Sixteen-Position Walk-Through is not needed here: Mutating a Minibinder against a PepSY Domain-Containing ProteinPlease disregard the line above, which is a drafting slip; the document starts below.

Mutating a Minibinder against a PepSY Domain-Containing Protein

The target is a PepSY domain-containing protein from unclassified Paenibacillus, and the binder is a 63-residue minibinder.

Target sequence: MTLKTKIFMLAKGRLVQFDAVNYFRYYKQDFPLRPKLSPEEAAHKLNKMLQISGAPVLEVKDGDLVYAIPVKGIDLVRKIYINAINGDEEGFDYVT

Starting binder sequence, the first parent sequence: SEAARFEAFENIFVILRNNPKSEESRRLYGRFLSIGEELLKSKSKLMRMIVQFQIDIIKKLMQ

A model of the two together, with the target as the first chain:
Amino acid sequence: MTLKTKIFMLAKGRLVQFDAVNYFRYYKQDFPLRPKLSPEEAAHKLNKMLQISGAPVLEVKDGDLVYAIPVKGIDLVRKIYINAINGDEEGFDYVT
Amino acid sequence: SEAARFEAFENIFVILRNNPKSEESRRLYGRFLSIGEELLKSKSKLMRMIVQFQIDIIKKLMQ
Repeated sequence: MTLKTKIFMLAKGRLVQFDAVNYFRYYKQDFPLRPKLSPEEAAHKLNKMLQISGAPVLEVKDGDLVYAIPVKGIDLVRKIYINAINGDEEGFDYVT
Repeated sequence: SEAARFEAFENIFVILRNNPKSEESRRLYGRFLSIGEELLKSKSKLMRMIVQFQIDIIKKLMQ
């Protein structure tokens, strides 16, 4: 069994899943897990061309607390990462 | 519009990625890069990142 189980957290009063894999693998527990955006606010940052294909999931990526937002509508692009603190577009995940 | 340009860019991307050595793809390559250059001026950081990623893929495939 791996520690890839998602857990639920509150983000601005909304229940969201948190993928703790990178948190447990790479960071100490003193990393603050306090999103400033709701999942809806983070999703509002996406380009209109993208379709959200699943629920946003909180995770720690490269030292930032981000929403990983599953998307479709752009070839090879599978997820968009939005900074959960400031709403910056932090990157995307893809398949080649 | 930017949305229309991106849609055209994406349609061409799929053609080029699937058929990089075809005559059709060689004819479309210049248009792909031209539209991409315009889209790289977008105020959307995500647009610029995705567009640059897709340009890099096509340049490698059409090498």

Every structure and every binding outcome described here is computed from models, not measured, so each effect is a prediction.

The first variant carries the mutation Ile50Lys, in helix 3 of the binder. It is predicted to bind worse than the parent sequence. In the parent, the binder's Ile50 packs against the target's Ile74, Val77 and Phe92, a greasy surface. With lysine there, the model no longer places the side chain with confidence. A likely reason is that a charged group is poorly suited to hydrophobic surroundings. The parent sequence stays unchanged.

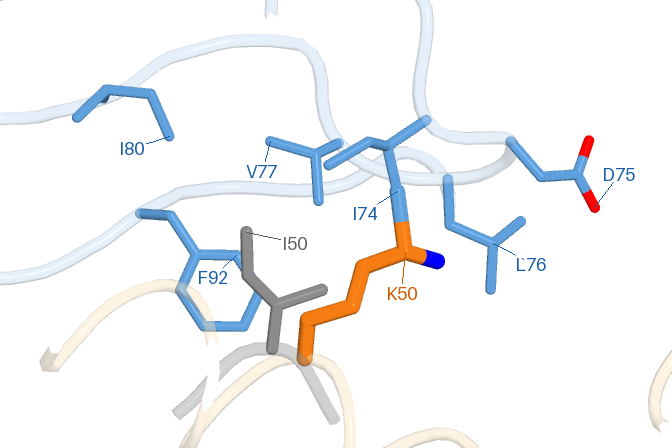
Ile50Lys, with the old side chain in gray, the new one in orange, and the target's residues, including Ile74, Val77 and Phe92, in blue. In every panel, a dashed line is a polar contact in that particular model; a bond that most other predictions lack is treated as absent in the text.

The next variant has Arg17Val, in helix 1 of the binder, and its predicted binding is weaker. Arg17 forms a salt bridge with the target's Asp75 and also packs on the target's Leu76. Valine has no charge to offer Asp75, which probably accounts for the loss, and its own placement is uncertain in the model. Arginine is kept.

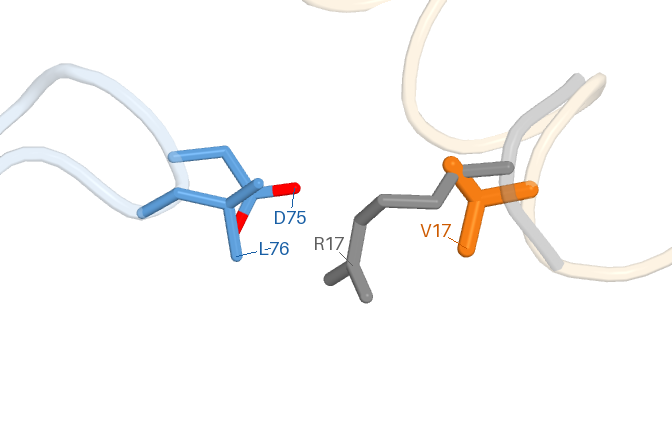
Arg17Val, laid onto the earlier design's pose, near the target's Asp75 and Leu76.

Lys45Glu, at the binder's helix 3, is also expected to give a weaker binder than the parent sequence. Lys45 makes only slight contact with the target's Glu89, and the replacement glutamate has no reliable modelled position. Swapping a positive charge for a negative one beside an acidic residue would be expected to cause repulsion, a plausible explanation here. Lys45 remains.

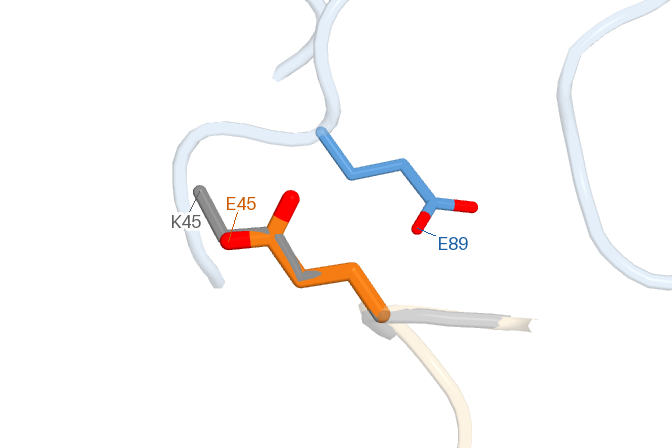
Lys45Glu, laid onto the earlier design's pose, near the target's Glu89.

In the variant with Glu10Gln, the mutation lies in helix 1 of the binder. It is predicted to bind far better than the parent sequence. Glu10 has only marginal contact with the target's Ile74 and Asp75, whereas Gln10 packs against the target's Met49. The mutation also removes a negative charge from the neighborhood of Asp75, which may relieve repulsion. Glu10Gln is carried forward, and the sequence containing it becomes the new parent.

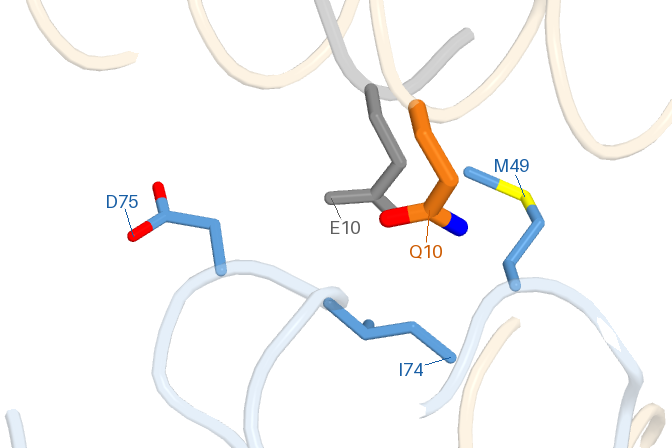
Glu10Gln, with the target's Met49, Ile74 and Asp75.

Lys45Leu returns to helix 3 of the binder, now in the new parent. It brings a large predicted loss. The hydrogen bond from the binder's backbone at position 45 to the target's Glu89 is present both before and after, so it cannot explain the result. What disappears is the lysine's positive charge, which probably suits the acidic Glu89. The parent sequence keeps Lys45.

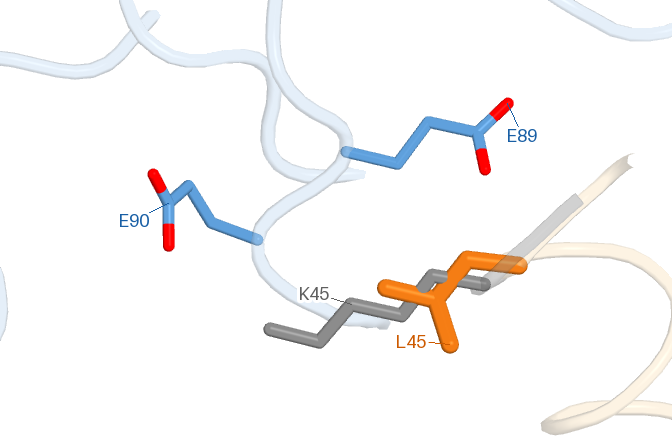
Lys45Leu, with the target's Glu89 and Glu90.

The variant with Ile50Ala, again in the binder's helix 3, is predicted to bind far worse. Ile50 packs on the target's Ile74, Val77 and Phe92, while the placement of Ala50 is not modelled with confidence. Alanine is nonpolar but much smaller, so it probably leaves much of this hydrophobic surface uncovered. Isoleucine stays.

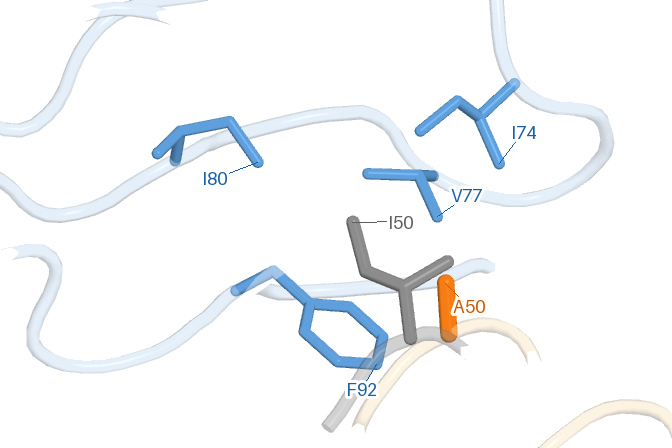
Ile50Ala, with the target's Ile74, Val77, Ile80 and Phe92.

Asn11Thr, in helix 1 of the binder, gives weaker predicted binding than the parent sequence. Neither side chain has a lasting contact with the target, so any effect must be indirect. Elsewhere, the binder's Phe6 loses its packing on the target's Asn47, Gln10 loses Met49, and the backbone hydrogen bond from Lys45 to Glu89 goes, while the binder's Met47 gains packing on the target's Met49. Threonine is generally less at home in a helix than many residues, but the contacts do not show whether that matters here. Asn11 is retained.

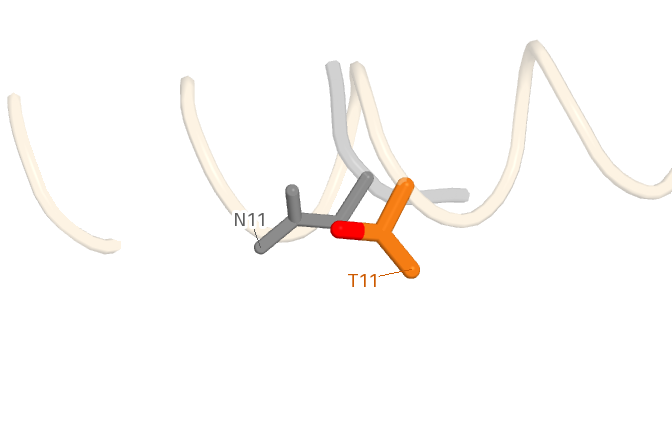
Asn11Thr, where no target residue is close enough to be drawn.

Ser42Asn changes a loop residue of the binder, and the variant is predicted to bind better than the parent sequence. Ser42 has no steady partner on the target, and Asn42 comes into light contact with the target's Asn47 and Met49. Around it, contacts are traded: the binder's Glu2 now packs on the target's Met49, Gln10 shifts from Met49 to Ile74, and the binder's Met47 reaches Asn47, while Phe6 loses Asn47 and the binder's Met49 loses Gly91. Asparagine's longer polar side chain may simply reach the target more easily. Ser42Asn is carried forward alongside Glu10Gln.

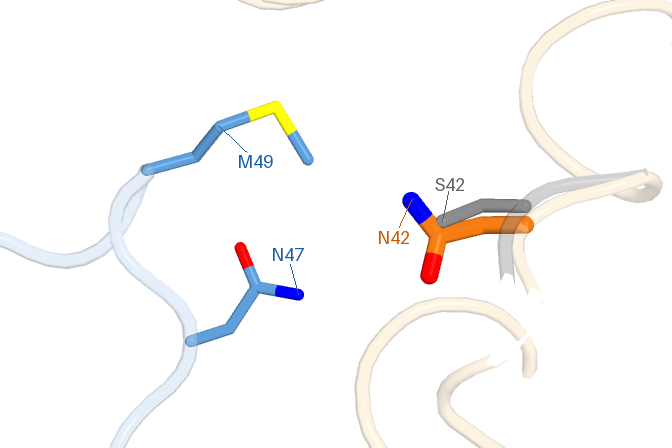
Ser42Asn, with the old binder laid onto the new pose, near the target's Asn47 and Met49.

The mutation Ile50Val, in helix 3 of the binder, comes with a predicted loss. In the current parent, Ile50 packs on the target's Ile74 and Phe92; Val50 keeps only Phe92. Valine is still hydrophobic but slightly smaller, so the lost reach toward Ile74 is a reasonable explanation. The parent sequence is unchanged.

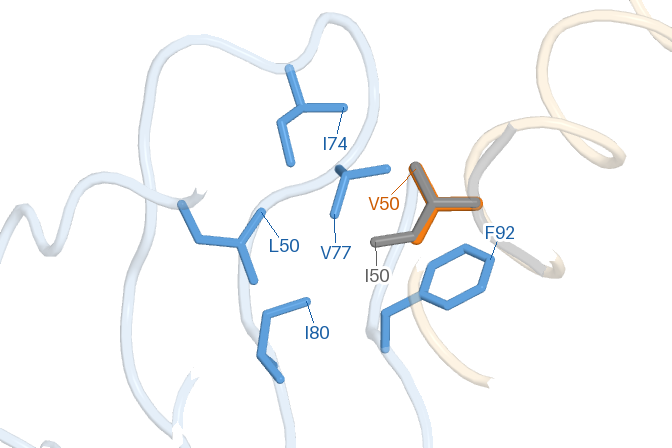
Ile50Val, with the target's Leu50, Ile74, Val77, Ile80 and Phe92.

With Gln54His, also in the binder's helix 3, the variant is expected to be a weaker binder. Both side chains form a hydrogen bond to the backbone of the target's Asp75. Elsewhere, Gln10 gains a hydrogen bond to that backbone but gives up packing on Ile74, Val14 loses its packing on Asp75, and Ile50 gains Val77. These mixed changes do not clearly explain the outcome. Gln54 stays.

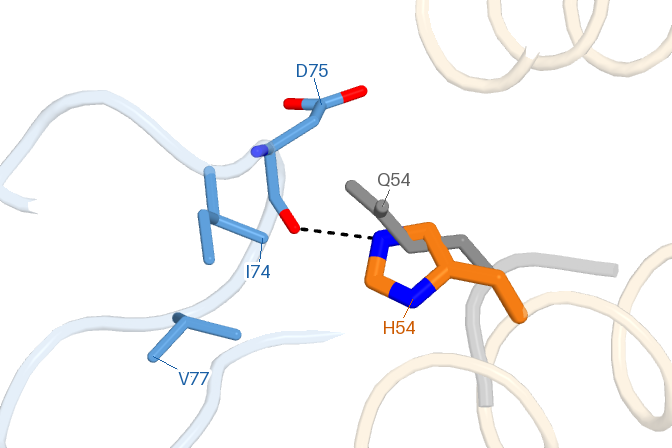
Gln54His, with the target's Ile74, Asp75 and Val77.

Arg17His, in the binder's helix 1, is predicted to bind worse than the parent sequence. Histidine still packs on the target's Leu76, but the salt bridge to Asp75 is gone. Since the packing survives, the missing charge pairing is the likelier cause. Arginine is kept.

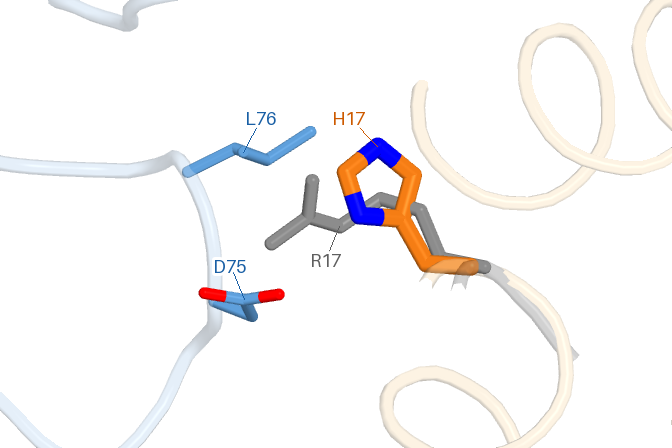
Arg17His, with the target's Asp75 and Leu76.

Arg17Leu, at the same helix 1 position, brings a large predicted loss. The arginine's salt bridge with Asp75 and packing on Leu76 give way to a leucine whose position the model leaves uncertain. Leucine is bulky and hydrophobic, yet it cannot pair with the negative charge of Asp75, which probably matters. The parent sequence carries on with Arg17.

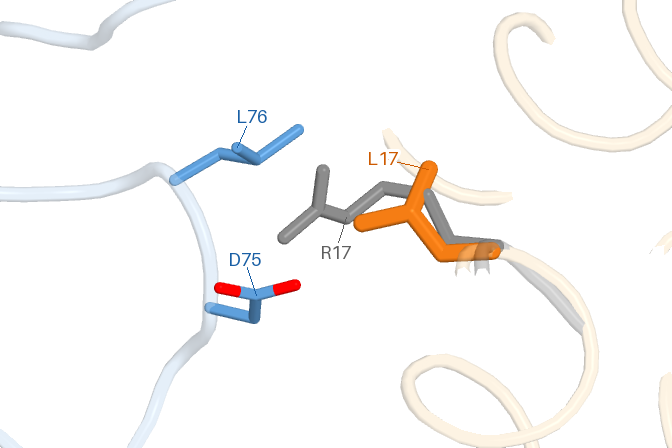
Arg17Leu, laid onto the earlier design's pose, near the target's Asp75 and Leu76.

The variant with Lys45Gln, in helix 3 of the binder, has far weaker predicted binding than the parent sequence. Both lysine and glutamine touch the target's Glu89 only lightly, so the contacts look alike. The clear difference is charge: glutamine is polar but neutral, and a positive group may be favored near Glu89. Lys45 is retained.

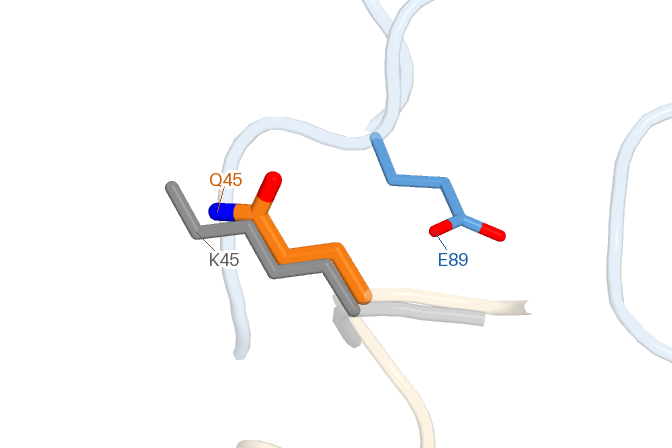
Lys45Gln, with the target's Glu89.

Leu46Val, in the binder's helix 3, is predicted to bind far better than the parent sequence. Leu46 packs on the target's Ile80, Glu89, Gly91 and Phe92, and its backbone hydrogen-bonds to Glu89. Val46 keeps Ile80, Glu89 and Gly91 but loses Phe92 and that hydrogen bond. Meanwhile, Asn42 gains a hydrogen bond to the target's Asn47, Ser44 packs on Asn47, and the binder's Met49 packs on Gly91. The smaller valine may let neighboring residues settle better against the target. Leu46Val joins Glu10Gln and Ser42Asn in the parent sequence.

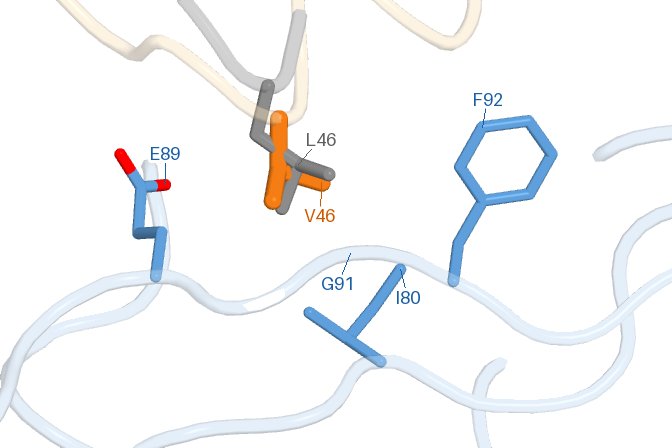
Leu46Val, with the target's Ile80, Glu89, Gly91 and Phe92.

Arg17Asn, in helix 1 of the binder, gives weaker predicted binding. The arginine's salt bridge with Asp75 and packing on Leu76 are replaced by slight contact with Asp75 alone. Asparagine is polar, but it is shorter and uncharged, which plausibly explains the loss. Arg17 stays in the parent.

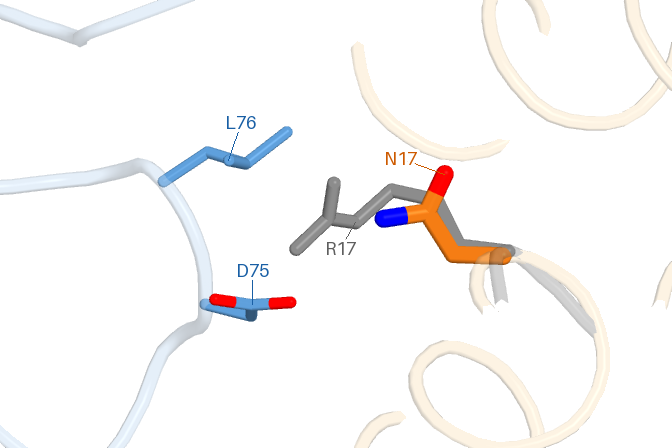
Arg17Asn, with the target's Asp75 and Leu76.

Met47Thr, in the binder's helix 3, leaves predicted binding about the same as that of the parent sequence. Met47 packs on the target's Asn47, Met49 and Leu50, while Thr47 keeps only Met49. Phe6 gains Leu50 and Ile50 gains Ile80, but Ala3 loses Met49 and Ser44 loses Asn47. Gains elsewhere may offset the shorter side chain's losses. The mutation is not carried forward.

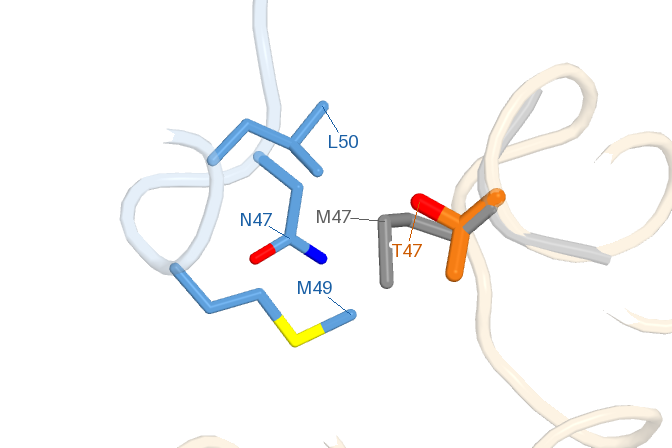
Met47Thr, with the target's Asn47, Met49 and Leu50.

The best design overall is therefore the parent sequence with Glu10Gln, Ser42Asn and Leu46Val, and it is predicted to bind far better than the starting binder.

Best binder sequence: SEAARFEAFQNIFVILRNNPKSEESRRLYGRFLSIGEELLKNKSKVMRMIVQFQIDIIKKLMQ

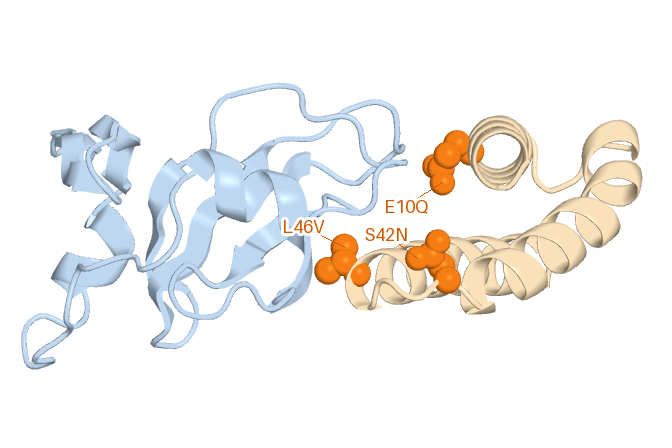
The whole complex, with the target in pale blue, the binder in pale orange, and the side chains that differ from the start, at positions 10, 42 and 46, as orange spheres.

Taken together, the predictions favor a binder that meets this target with both grease and well-placed charge. At position 50, facing the target's Ile74, Val77 and Phe92, they favor isoleucine: lysine, alanine and valine are all predicted to be worse, so both charge and lost size are best avoided. At position 17, they favor arginine, which pairs with Asp75 and packs on Leu76; valine, histidine, leucine and asparagine all lose the salt bridge and fare worse. At position 45, near Glu89, lysine is favored over glutamate, leucine and glutamine, which suggests a need for positive charge even where contact is light.

Other lessons rest on single comparisons. Neutral glutamine is favored over glutamate at position 10, asparagine over serine at 42, and valine over leucine at 46, where more bulk is not better. Glutamine is favored over histidine at 54, and asparagine over threonine at 11, though the contacts explain neither clearly. Position 47 appears tolerant, since methionine and threonine come out about even. The binder's Phe6, Phe13 and Phe53 also pack on the target in the best design, but no mutation tests them, so their importance remains an open question.